A binder at this site on the bacterial universal stress protein Usp faces a mixed chemical problem. The target presents a strand with backbone groups available for hydrogen bonding, a stretch of nonpolar side chains running onto the neighboring helices, and charged residues around the margin. A 66-residue minibinder meets this surface mainly with two strands and its second helix.

Target sequence: MKILLPVNHSEISSRIIEGLAERIHWLPPGTVTLLHVVDMDRLAYRMIPDFQLEMVSAQAAEAGSVLLEKQAALLREAGFTVELRMETGAPREVIPRIANDENFALLVLGRRSSGEVRDVLFGSVTNHALHRVRCPVLLF

Starting binder sequence: HPQVKRTLPFPPSMSEKEIEKILKKNLKWSDRDIKALARKASHFAKFLGDPMILYIPLTPEDIAND

Modelled complex:
Amino acid sequence: MKILLPVNHSEISSRIIEGLAERIHWLPPGTVTLLHVVDMDRLAYRMIPDFQLEMVSAQAAEAGSVLLEKQAALLREAGFTVELRMETGAPREVIPRIANDENFALLVLGRRSSGEVRDVLFGSVTNHALHRVRCPVLLF
Amino acid sequence: HPQVKRTLPFPPSMSEKEIEKILKKNLKWSDRDIKALARKASHFAKFLGDPMILYIPLTPEDIAND
Repeated sequence: MKILLPVNHSEISSRIIEGLAERIHWLPPGTVTLLHVVDMDRLAYRMIPDFQLEMVSAQAAEAGSVLLEKQAALLREAGFTVELRMETGAPREVIPRIANDENFALLVLGRRSSGEVRDVLFGSVTNHALHRVRCPVLLF
Repeated sequence: HPQVKRTLPFPPSMSEKEIEKILKKNLKWSDRDIKALARKASHFAKFLGDPMILYIPLTPEDIAND
């Protein structure tokens, strides 16, 4: 079963990874694609000169690579087969496109938890995904 | 075209077997994959202390029968 799990730098995103990894020894772990989208639409980078934008984009990509490797290590130690993906663009457009075009069986997203603002970024992505994604969507 | 989806909440109090039964009714997946998701959803709901919510796409046939 092919699972798409978008991740970002939020605490909620890392808690989702921890939850998936916890007690995995009792369950078939499966295959997960970890996806990080460098969000070009959210950037003050649009106001940045081109030569600085390239440097800032490279720094964002490096931070995304570090994030992906850290989260992948947790899932691999728990027995998951993990594939890593990094994309640039608008998460609300990229995530549904990948889920549909690459025939993922399950998309996993975060949601607001009680007493905590979990993820303003995923609020927009979640709404867009629920209207466009053709596979099941699991909200944590 | 927007996807119409069925909403399936799995609260922490729901047993793994209850989740499995609901998933079998709503997904055309193998028994192995159904059991794997039911176990993960049950454990993860308890881990977070919040319901897991699964959104299932409806087929035109599903919509016509509802």

All structures and outcomes here are computed predictions, and none is measured in a laboratory. Each variant is compared with the parent sequence, meaning the best design up to that point.

The substitution of Y to V at position 55 is predicted to stabilize the complex greatly. In the binder's second strand, Y55 pairs its backbone with target V137 and rests against target L130 and L139. V55 keeps the pairing and the L130 contact, while binder I53 takes up the contact with L139. A compact, β-branched side chain favors strand geometry and may let the two strands fit together better. V55 is carried forward.

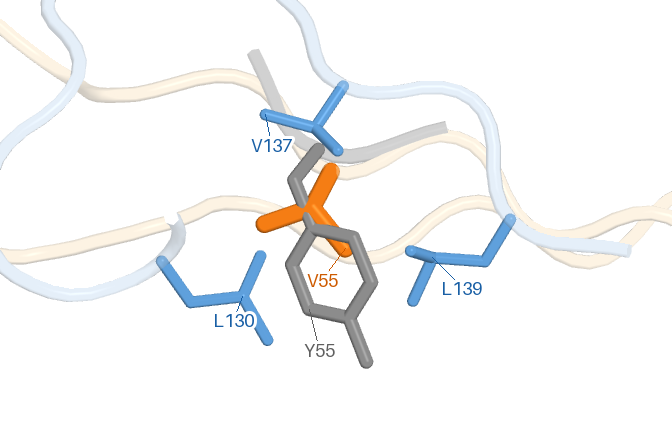
Y to V at binder position 55, with the old side chain in gray, the new one in orange, and target L130, V137 and L139 in blue. Each close-up shows one of several predicted models, with close polar atoms joined by dashes; the text goes by what most predictions agree on, which may be fewer bonds.

One would expect the variant with Q to D at position 3 and I to T at position 56 to bind more weakly than the parent sequence. Binder Q3, in a loop, hydrogen-bonds to the backbone of target V133, whereas the shorter D3 only grazes target H131. T56 lies more closely against target P136 than I56 does, but its strand neighbor P57 loses target R134 and C135. Either substitution could be responsible, and neither is kept.

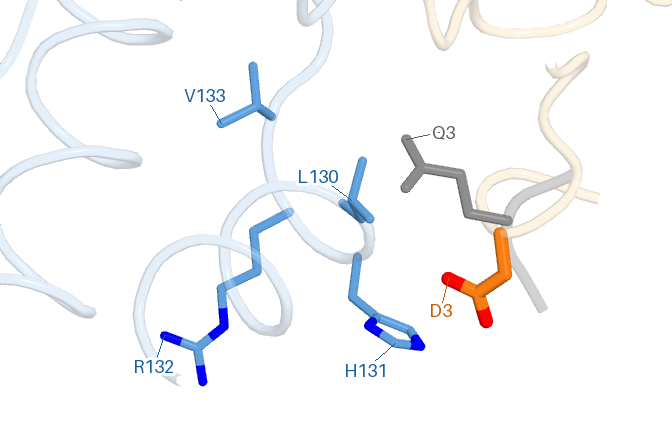
Q to D at binder position 3, with target L130, H131, R132 and V133.

Once L to F at position 54 is introduced, the modelled interaction weakens sharply. L54, in the binder's second strand, sits against target L138. The variant cannot be placed on the target with confidence, so the contacts of F54 are unknown. The rigid ring may be too bulky for the space beside the paired strands. L54 stays.

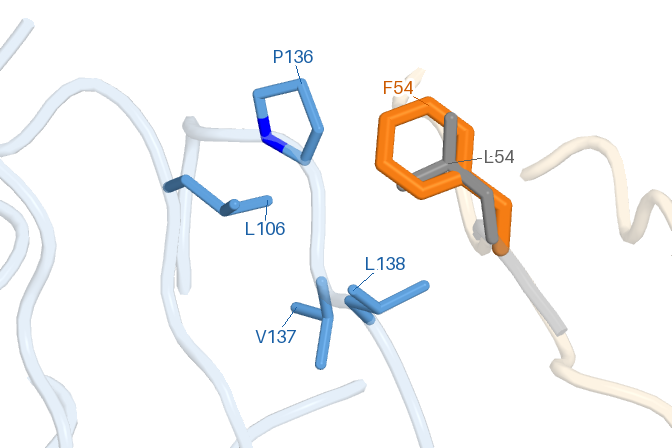
L to F at binder position 54, with target L106, P136, V137 and L138.

Given K to L at position 5 and A to I at position 41, predicted binding rises. In the binder's first strand, L5 gives up the hydrogen bond from K5 to the backbone of target L130 but still lies against that residue. In the second helix, I41 reaches target L138, where A41 has no lasting contact. Better nonpolar coverage of these target leucines is a plausible reason, although the two contributions cannot be separated. Both substitutions enter the parent sequence.

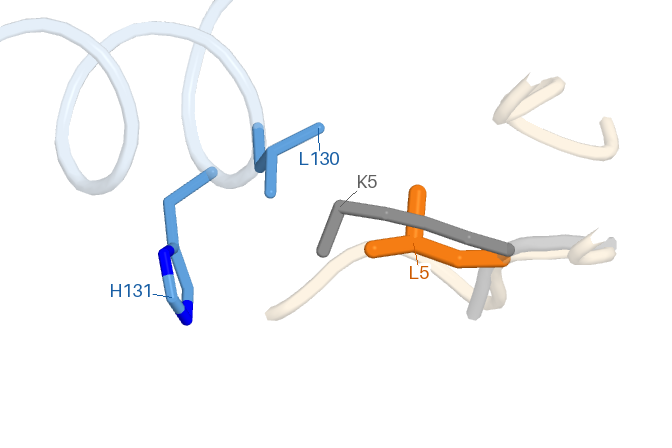
K to L at binder position 5, with target L130 and H131.

Together, Q to T at position 3 and P to D at position 51 are predicted to destabilize the complex severely. Binder Q3 hydrogen-bonds to the backbone of target H131 and V133, while T3 merely brushes H131. D51 preserves the backbone hydrogen bond to target R111 but lacks the proline ring, which may brace the loop entering the second strand. Binder W29 also loses target L106, and binder F44 loses target I16. The cost cannot be assigned to either substitution alone, and both are dropped.

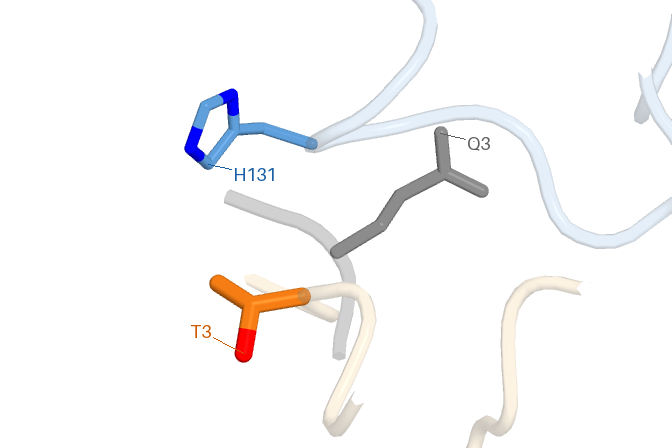
Q to T at binder position 3 beside target H131, with the old binder laid onto the new pose.

The variant with A to V at position 36 would be expected to bind about as tightly as the parent sequence. A36, in the binder's second helix, touches target P28, and V36 has no persistent partner. This small contact therefore seems to contribute little. A36 is retained.

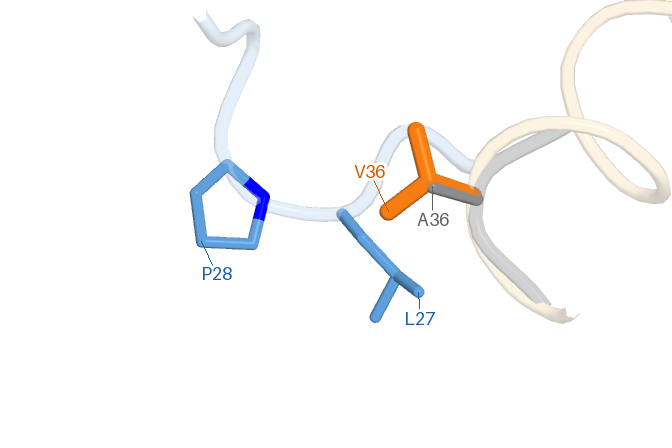
A to V at binder position 36, with target L27 and P28.

With R to V at position 32 and L to G at position 54 in place, the computed interaction weakens. Binder R32, in the second helix, only skims target P29, and V32 makes no stable contact. G54 has no side chain to replace the leucine against target L138, leaving marginal contact with target V137 and L138. Lost packing and a more flexible strand are the likelier causes, though this variant does not isolate them. The parent sequence stands.

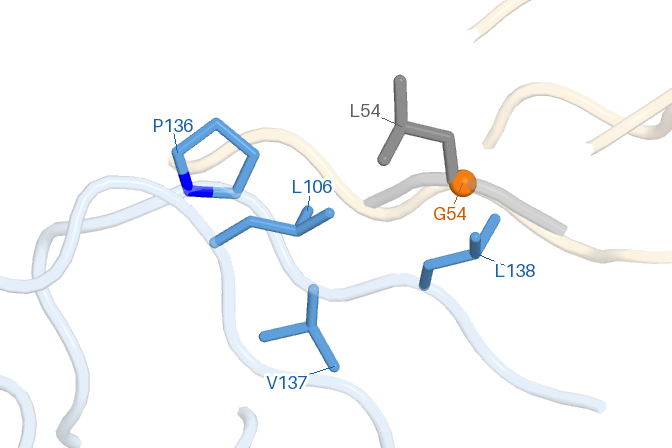
L to G at binder position 54, with target L106, P136, V137 and L138.

After W to I at position 29, predicted binding drops steeply. From a binder loop, the broad indole of W29 spans target M1 and L106. I29 hardly reaches M1, and farther away binder H43 loses target W26. Since both side chains are hydrophobic, size and shape appear to be what matters here. W29 is kept.

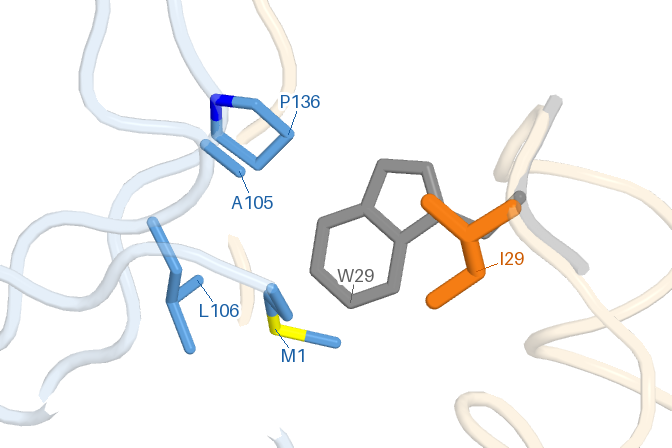
W to I at binder position 29, with target M1, A105, L106 and P136.

The substitution of R to K at position 32 leaves the predicted stability of the complex essentially unchanged. K32 keeps the positive charge and loses a faint contact with target P29. Along the same helix, binder R39 gains target L27, and binder H43 shifts from target W26 to R23. Position 32 appears peripheral, and R32 remains.

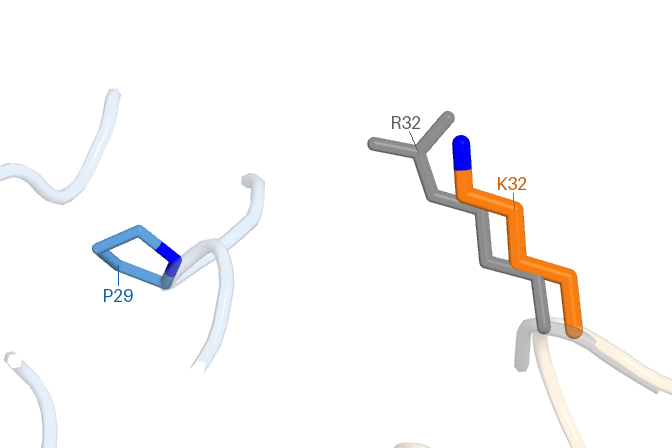
R to K at binder position 32, with target P29.

One would expect I to M at position 41 to make the binder hold the target more weakly. Both side chains reach target L138, but in the variant binder M52 loses that same residue and binder H43 loses target W26. The longer, more flexible methionine may disturb packing around L138 that a compact, branched side chain supports. I41 stays.

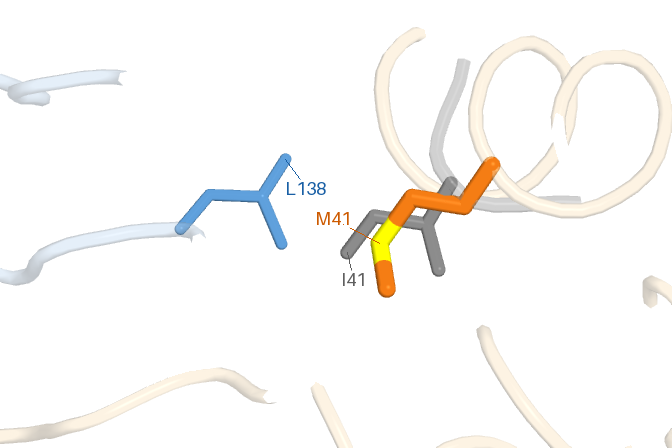
I to M at binder position 41, with target L138.

Once L to F at position 5 is introduced, the predicted interaction weakens. Binder L5 sits against target L130, whereas F5 makes only glancing contact despite its size. Nearby, binder Q3 exchanges a hydrogen bond to the backbone of target H131 for one to L130. The flat ring seems to fit this surface less well than leucine, which is retained.

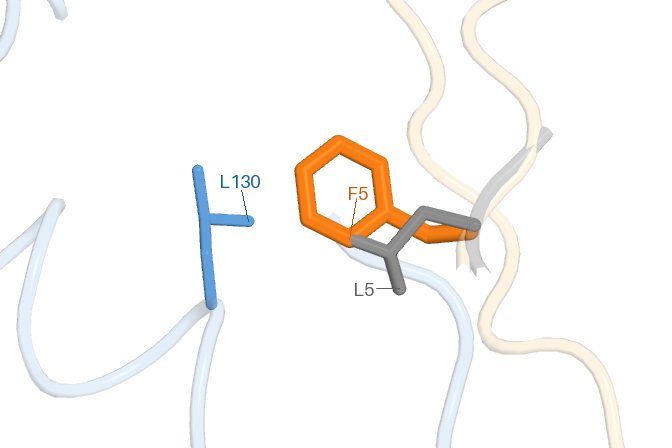
L to F at binder position 5, with target L130.

Given L to R at position 27 and R to G at position 32, modelled binding drops. R27, in a binder loop, still touches target P136 as L27 does, but brings a charge to a nonpolar contact. G32 loses the slight contact with target P29 and may loosen the second helix. Between them, binder W29 shifts from target L106 to P136. Either substitution could cause that displacement, and neither is carried forward.

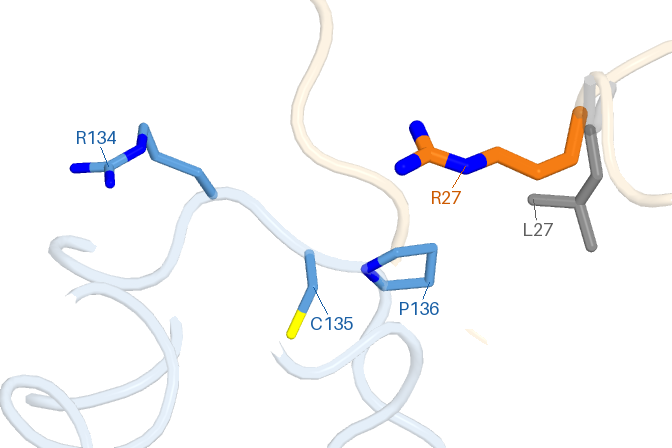
L to R at binder position 27, with target R134, C135 and P136.

The substitution of F to L at position 44 is predicted to stabilize the complex. From the binder's second helix, both side chains lie against I16, G19 and L20 of a target helix, while neighboring binder L48 moves from target F140 to R15. The contacts alone do not explain the gain, though the smaller leucine may let the helices settle together more comfortably. L44 joins the parent sequence.

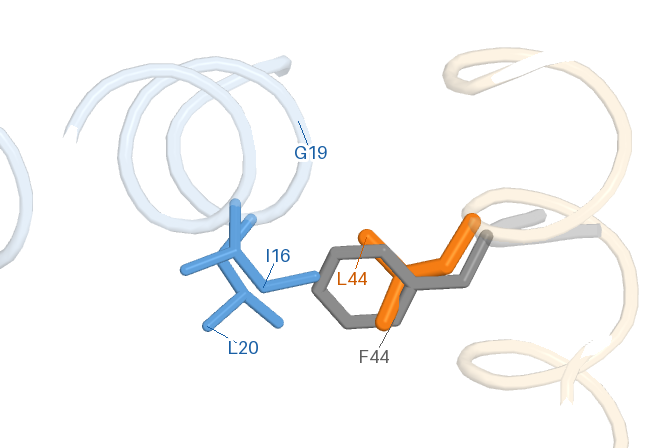
F to L at binder position 44, with target I16, G19 and L20.

The variant with R to L at position 39 and I to L at position 41 is expected to bind about as tightly as the parent sequence. In the binder's second helix, R39 lies against target W26, and L39 meets target L27 instead. L41 preserves the contact of I41 with target L138. Either branched side chain seems acceptable at position 41, unless the substitutions offset each other. Neither is adopted.

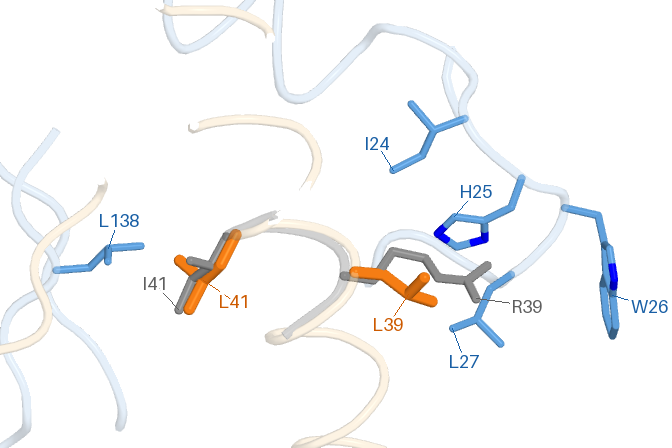
R to L at binder position 39 and I to L at position 41, with target W26, L27 and L138 among the residues drawn.

When P to K at position 2 and K to M at position 40 are introduced, the modelled interaction persists at about the same strength. Binder K2 brushes target H131, where P2 has no regular contact. In the second helix, M40 meets target L20 in place of the contact between K40 and target F80. Binder L48 regains target F140, but binder L27 loses target P136 and binder H43 loses its hydrogen bond and packing with target E22. These changes may cancel, and the parent sequence is retained.

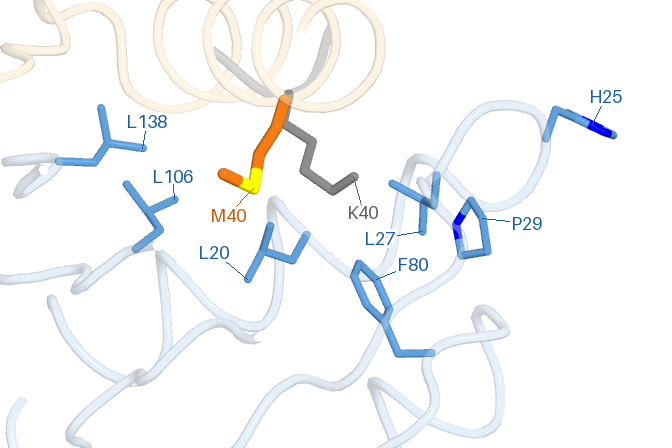
K to M at binder position 40, with target residues including L20, L27 and F80.

With F to Y at position 47, predicted binding stays roughly level. Both rings extend from the binder's second helix across target E18, G19 and E22, although Y47 lacks the packing and backbone hydrogen bond that F47 makes with target R15. The added hydroxyl appears tolerable at this polar margin but brings no evident benefit. F47 remains.

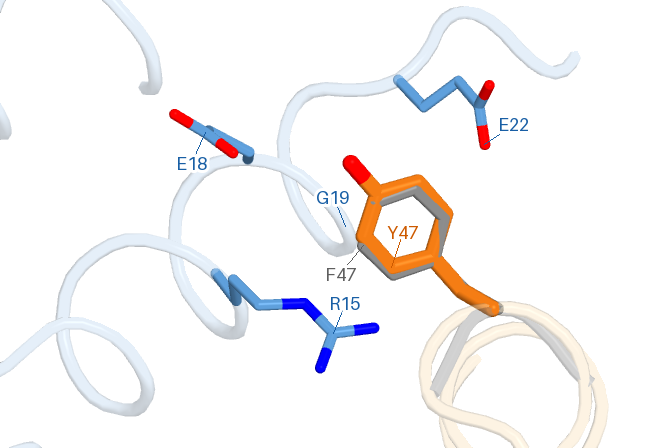
F to Y at binder position 47, with target R15, E18, G19 and E22.

The best design of the series combines K to L at position 5, A to I at position 41, F to L at position 44 and Y to V at position 55. It is predicted to bind far better than the starting design, and its interface is modelled with confidence.

Final binder sequence: HPQVLRTLPFPPSMSEKEIEKILKKNLKWSDRDIKALARKISHLAKFLGDPMILVIPLTPEDIAND

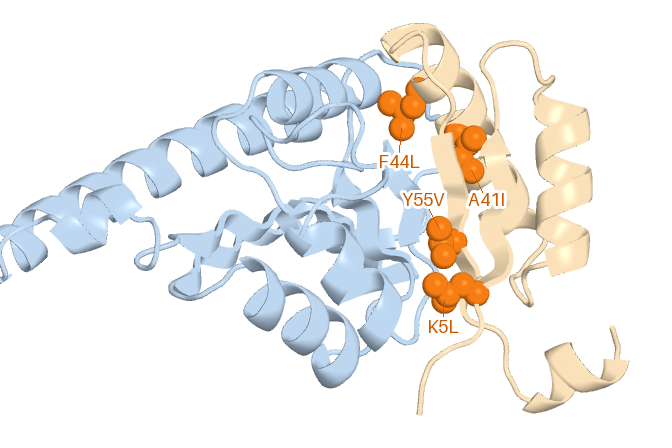
The whole final complex, with the target in pale blue, the binder in pale orange, and the side chains that differ from the start as orange spheres.

For this target, the predictions favor a binder strand paired through I53 and V55 with the backbone of target L139 and V137, surrounded by compact aliphatic side chains. Valine at binder position 55 gives the largest predicted gain. Target L138 is best served by binder L54 and by isoleucine, or probably leucine, at position 41. Leucine also suits binder position 5 against target L130, and position 44 against target I16, G19 and L20.

Aromatic side chains are favored selectively: binder position 29 calls for tryptophan across target M1 and L106, and position 47 accepts phenylalanine or tyrosine. Binder Q3, whose amide reaches the target backbone, is worth keeping along with L27 and P51, although that evidence comes from paired substitutions. Binder positions 2, 36, 39 and 40 appear tolerant of the changes tried, as does position 32 of lysine. The predictions argue against aromatic rings at binder positions 5, 44, 54 and 55, methionine at 41, a smaller aliphatic residue at 29 and, less certainly, glycine at 54.